Student: This site on Streptomyces prephenate dehydratase mixes hydrophobic side chains, charged groups and exposed backbone. How can one minibinder satisfy all three?

The target is: MLKQDVDYLVVANAYSGISEFYMDTRLSLAGVFVMDTPNYGIAGLPGGPVSDRPVVATHPAPRPLVDELLPSRFTDREILQVTSTSTAAQAVRDGVTDLALTTVPAAEAHGLEFISRKRFIRMLWSVFTLNGEIFVVPDDTAEAGRITHAHT

The starting binder is: SRQERIRRYFRKAERLLNQMIAILQEMAQNPGLSGEERERLMEEFLRKARRFFRTLRKMLREMDDEEEARRALRYLWDHATQETGELFMLR

Here is the predicted structure of the unmutated complex.
């Protein structure tokens, strides 16, 4: 039926630059859906002592979760911003920080244990098709990217 | 060999994915960028996205094991989501 595969970009609607995707003429919004993010939690070394004022590694995007999730027994905390949730877990493994805000898979990969409850974020996700040159050059017999039956 | 080609495609896809992530992070971290600067970043992002999808299709054509393909795609999805907190994925 269709002669061309359709590629989809799925972007979290909370991405701070999401408007660039809506406004770009090379993209078309094709759908939206709700899906939970991975579970986040605050993790540290198994059985390790933790300061009453721990240093917590976190990526900037989930950073607000640190104060939501940090157990109340901690009287203060210091934030070290890192480039990813995996890097946050690594910072704990390497002894750079006491704790990390990270995801379950990242904590497991680095042998960390959670000291807090876990939280996911119910997220709206936007699905964009790539209209590219095909849409800009409309002499193609394909509808912009063969959206209809390109299931594989 | 087939397995060597698959590994090369996977590494290329991962590099392209990392470059796409970096562009998104640059836009998120620099709200003062001009419209022209943002347009150039979006153009580059979409160019890399097209190359990423093309690379994935080549890789998947070489794979004859559905479970292997699912593991590779899941790794790339998890990588993007864990590295940025600002997510995108492909299908």

Tutor: We can compare variants, each built on the best design so far. All structures and binding effects here are computed predictions, not measurements.

Student: Binder L87 and M89 form backbone hydrogen bonds with target A12 and V10, and rest against W125 and V10, respectively. How would L87→G + M89→H fare?

Tutor: Likely far worse than the start. No reliable pose emerges. Losing two hydrophobic side chains may loosen the strand, but neither substitution can be blamed alone.

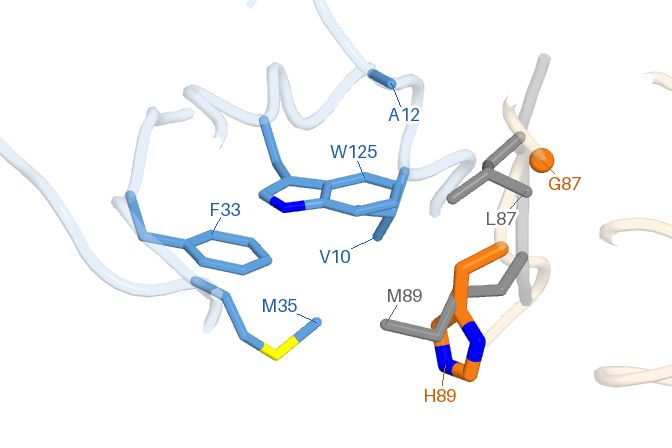
L87→G + M89→H near target V10, A12 and W125, with old side chains gray, new ones orange and target residues blue. Each close-up shows one of several predicted models, with close polar atoms joined by dashes; only those that persist from model to model count as bonds in the text.

Student: Binder L24 touches target Y15 and F21, while binder E43 lies against target R26. Does L24→V + E43→Y bind less well?

Tutor: Yes, far less well in the prediction, with no dependable placement. Valine may not reach the aromatic pair, though the new tyrosine could also interfere.

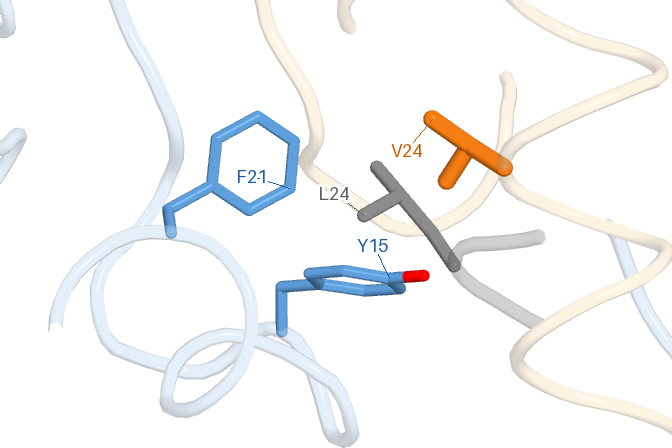
L24→V beside target Y15 and F21.

Student: Binder F45 also meets target F21. What is the expected outcome of F45→Y?

Tutor: Likely impaired binding. The pose is uncertain, but the only addition is a hydroxyl, which may be costly to bury in a nonpolar contact.

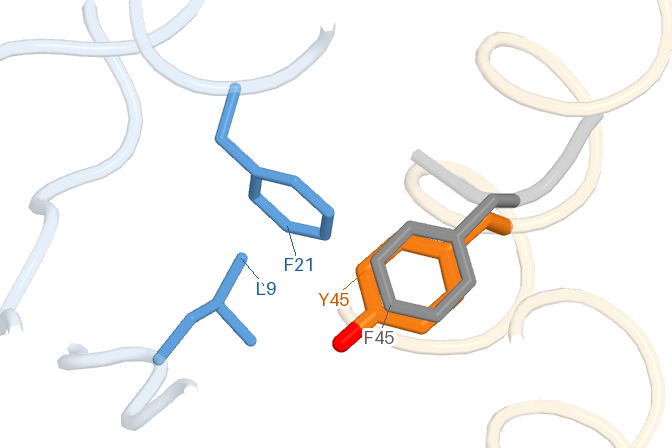
F45→Y beside target L9 and F21.

Student: Binder F53 covers target D7, L9 and L130, and binder L87 contacts target A12 and W125. Does F53→M + L87→G leave affinity intact?

Tutor: No, predicted affinity drops sharply. Packing may suffer in two places, but there is no trustworthy complex to confirm it.

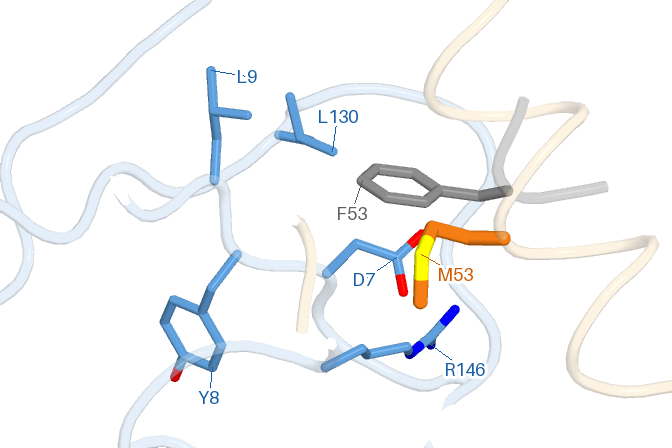
F53→M among target D7, L9 and L130.

Student: Binder A28 grazes target Y15 and S16. Binder E39 forms a salt bridge with target R26 but sits near acidic D24. Is A28→E + E39→Q better, worse or a tie?

Tutor: Better, by prediction, and both carry forward. The binder shifts, its E28 hydrogen-bonding to target H59 and its Q39 only brushing target R26. The new bond, relief of charge repulsion, or both could explain it.

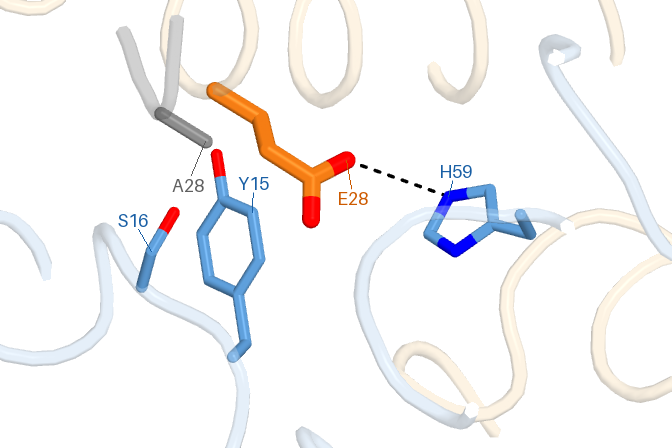
A28→E near target Y15, S16 and H59.

Student: Binder E86 now pairs with the backbone of target A12, and binder R91 hardly reaches target V6 and D7. Suppose E86→V + R91→M were introduced?

Tutor: Binding would likely improve, making this the best design so far. The pose moves again. Binder V86 nestles against target V11, Y15 and F21, while binder M91 contacts target V6 and Y8. Binder G85, L87 and M91 gain backbone bonds to target A12, V10 and V6, respectively. Nonpolar side chains plausibly help the strands pair, though their separate contributions are unknown.

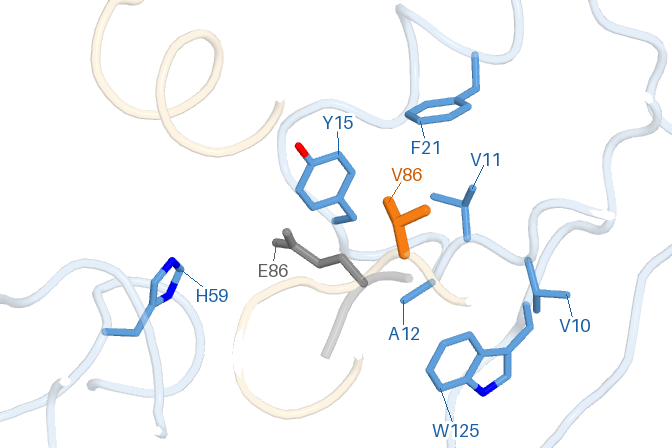
E86→V among target V11, A12, Y15 and F21.

Student: Binder E43 touches target R26, and binder R57 forms salt bridges with target D5 and D7. How would E43→L + R57→E fare?

Tutor: Likely worse. In a shifted pose, binder L43 still meets target R26, but E57 finds no stable partner and binder M91 loses its backbone bond. Placing a carboxylate near two aspartates is a plausible cause.

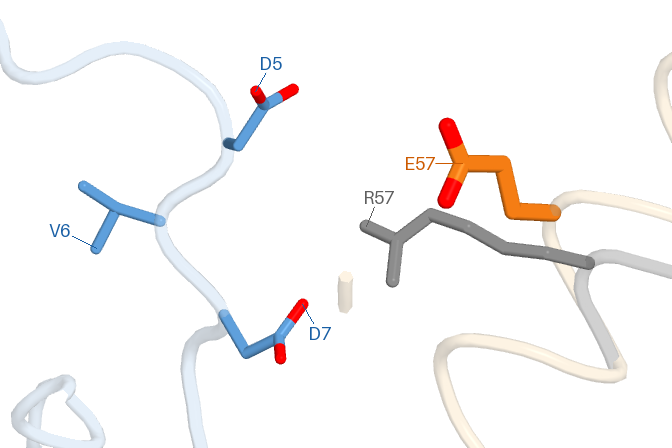
R57→E near target D5, V6 and D7.

Student: Binder Q82 makes backbone bonds with target T85 and S86 and leans on A106. Does Q82→A bind less well?

Tutor: Yes, according to the prediction. Alanine retains only a bond to target T85, and binder V86 loses target F21. The longer glutamine may help seat this region.

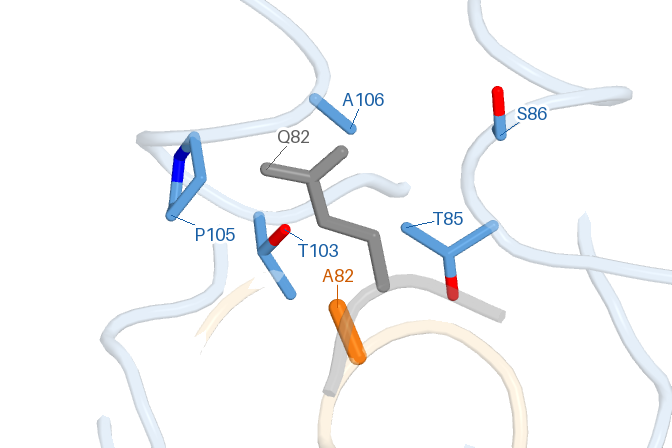
Q82→A near target T85, S86 and A106.

Student: Binder L24 rests on target F21, and binder R57 pairs with target D5 and D7. What is expected of L24→F + R57→L?

Tutor: Likely severe impairment, with no convincing pose. Leucine cannot form salt bridges, and phenylalanine may crowd its neighbors; either could matter.

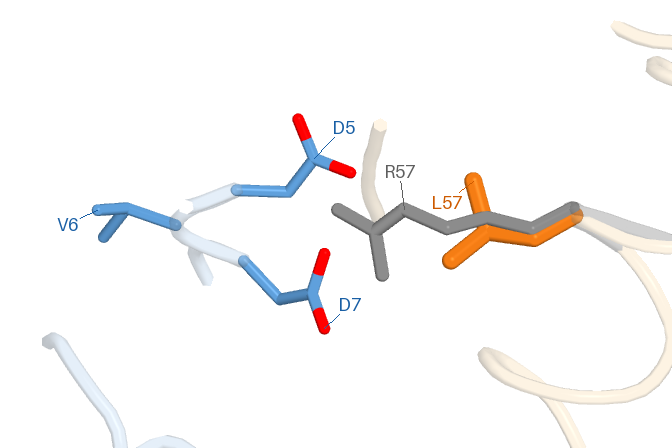
R57→L, laid onto the earlier design's pose, near target D5, V6 and D7.

Student: Binder R50 lies against target L130. Does R50→L + R57→P, again replacing the partner of target D5 and D7, leave affinity intact?

Tutor: No, computed affinity falls steeply. The binder repositions: its L50 meets target F135, P57 has no lasting contact, and V86 leaves target Y15 and F21. Besides removing the salt bridges, proline may distort the second helix.

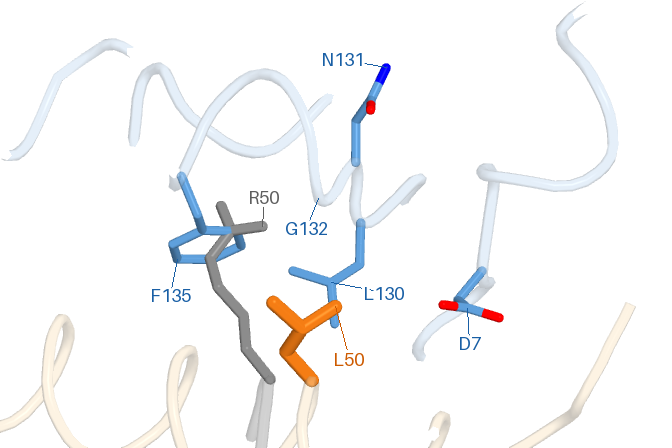
R50→L near target D7, L130 and F135.

Student: Binder L87 now pairs with the backbone of target V10 and touches W125. Is L87→G alone better, worse or a tie?

Tutor: Predicted better, so it carries forward. Glycine preserves the backbone bond, while binder W77 gains target V10 and W125, and binder F45 gains target L9. Removing leucine may make room for the binder's tryptophan. The earlier losses involving this substitution could reflect its accompanying changes or the different strand pairing in the starting design.

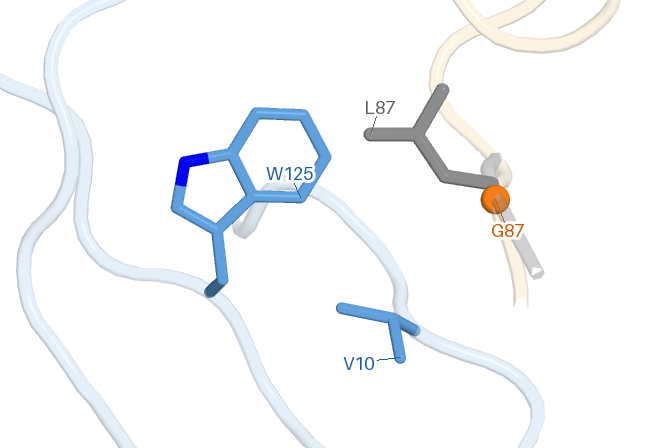
L87→G beside target V10 and W125.

Student: Binder T84 skims target Y15, while binder M91 bonds to the backbone of target V6 and touches Y8. What would happen with T84→S + M91→L?

Tutor: Probably little change in predicted binding, and neither is kept. Serine has no consistent contact, while leucine loses target Y8 but keeps the backbone bond, which may be what matters more.

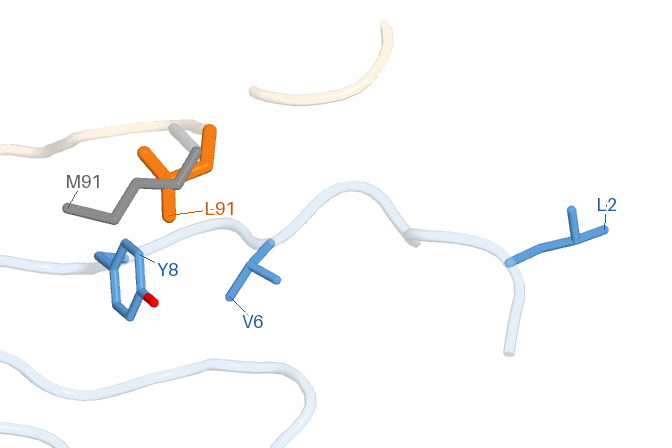
M91→L near target L2, V6 and Y8.

Student: Binder L24 contacts target F21, and binder L90 scarcely meets target V6 and D7. How would L24→M + L90→I fare?

Tutor: Likely on par, so the best design so far stays. Methionine reaches target Y15 as well as F21, and isoleucine remains peripheral. Gains may be offset elsewhere, as binder W77 loses target W125.

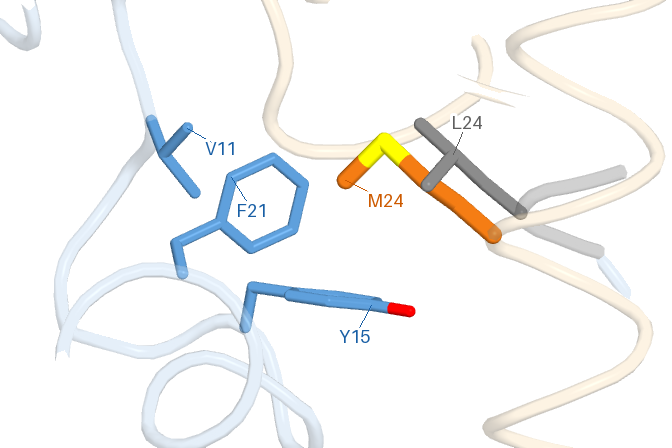
L24→M beside target V11, Y15 and F21.

Student: Binder L46 sits against target R26 and L27. Does L46→F + L90→E, which also changes that peripheral leucine, bind less well?

Tutor: Yes, it is modelled as weaker. Phenylalanine adds target L9, D24 and L130, but binder M42 and E43 lose contacts, and binder E90 approaches target D5 and D7. Repulsion or crowding may outweigh the extra packing.

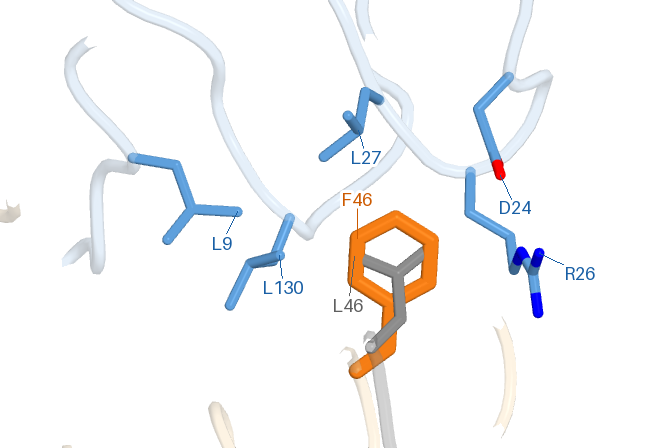
L46→F among target L9, D24, R26, L27 and L130.

Student: Binder M42 lies along target E20 and D24, and binder F45 touches target L9 and F21. What is expected of M42→N + F45→I?

Tutor: Likely much weaker binding, with no well-defined pose. Both replacements are shorter and may leave this patch poorly covered.

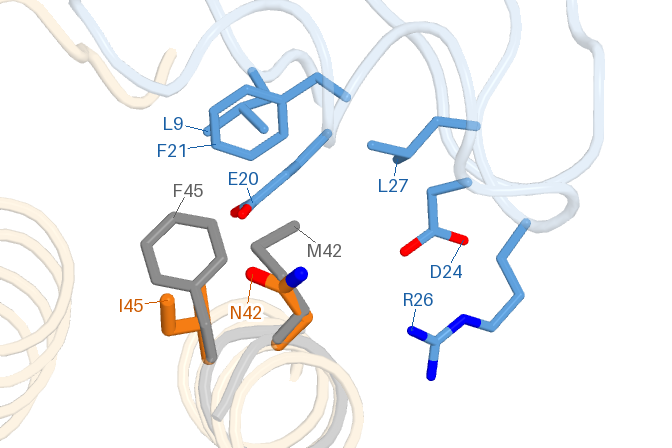
M42→N + F45→I near target L9, E20, F21 and D24.

Student: Which design comes out best overall?

Tutor: The one carrying A28→E + E39→Q + E86→V + L87→G + R91→M, predicted to bind far better than the start.

Its sequence is: SRQERIRRYFRKAERLLNQMIAILQEMEQNPGLSGEERQRLMEEFLRKARRFFRTLRKMLREMDDEEEARRALRYLWDHATQETGVGFMLM

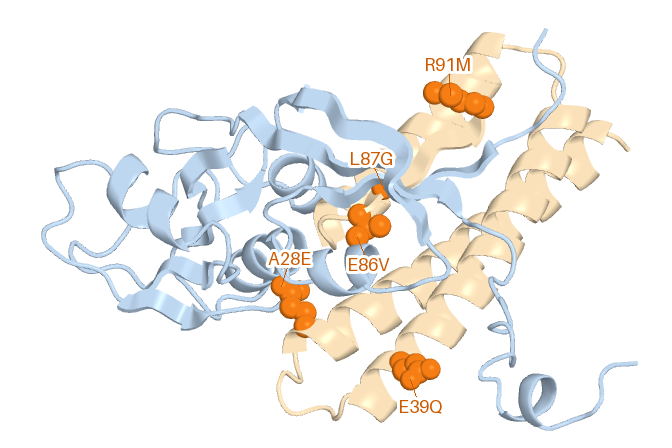
The final complex, with the target pale blue, the binder pale orange and side chains differing from the start as orange spheres.

Student: What does this target want from a binder?

Tutor: The predictions favor backbone pairing of binder positions 85, 87, 89 and 91 with target A12, V10, Y8 and V6. They favor nonpolar side chains at binder 86, 89 and 91 and, in this arrangement, glycine at 87, apparently leaving space for W77.

On the binder's helices, they favor leucine or methionine at 24 and phenylalanine at 45 against target F21, with binder M42, L46 and F53 extending the packing. Polar support comes from binder E28 at target S16 and H59, binder Q82 near target P105, and binder R57 facing target D5 and D7.

They argue against a hydroxyl at binder 45 and alanine at 82. Less certainly, since these came in pairs, they disfavor replacing R57, shortening 24 or 42, enlarging 46, and putting acidic side chains near target D5 and D7.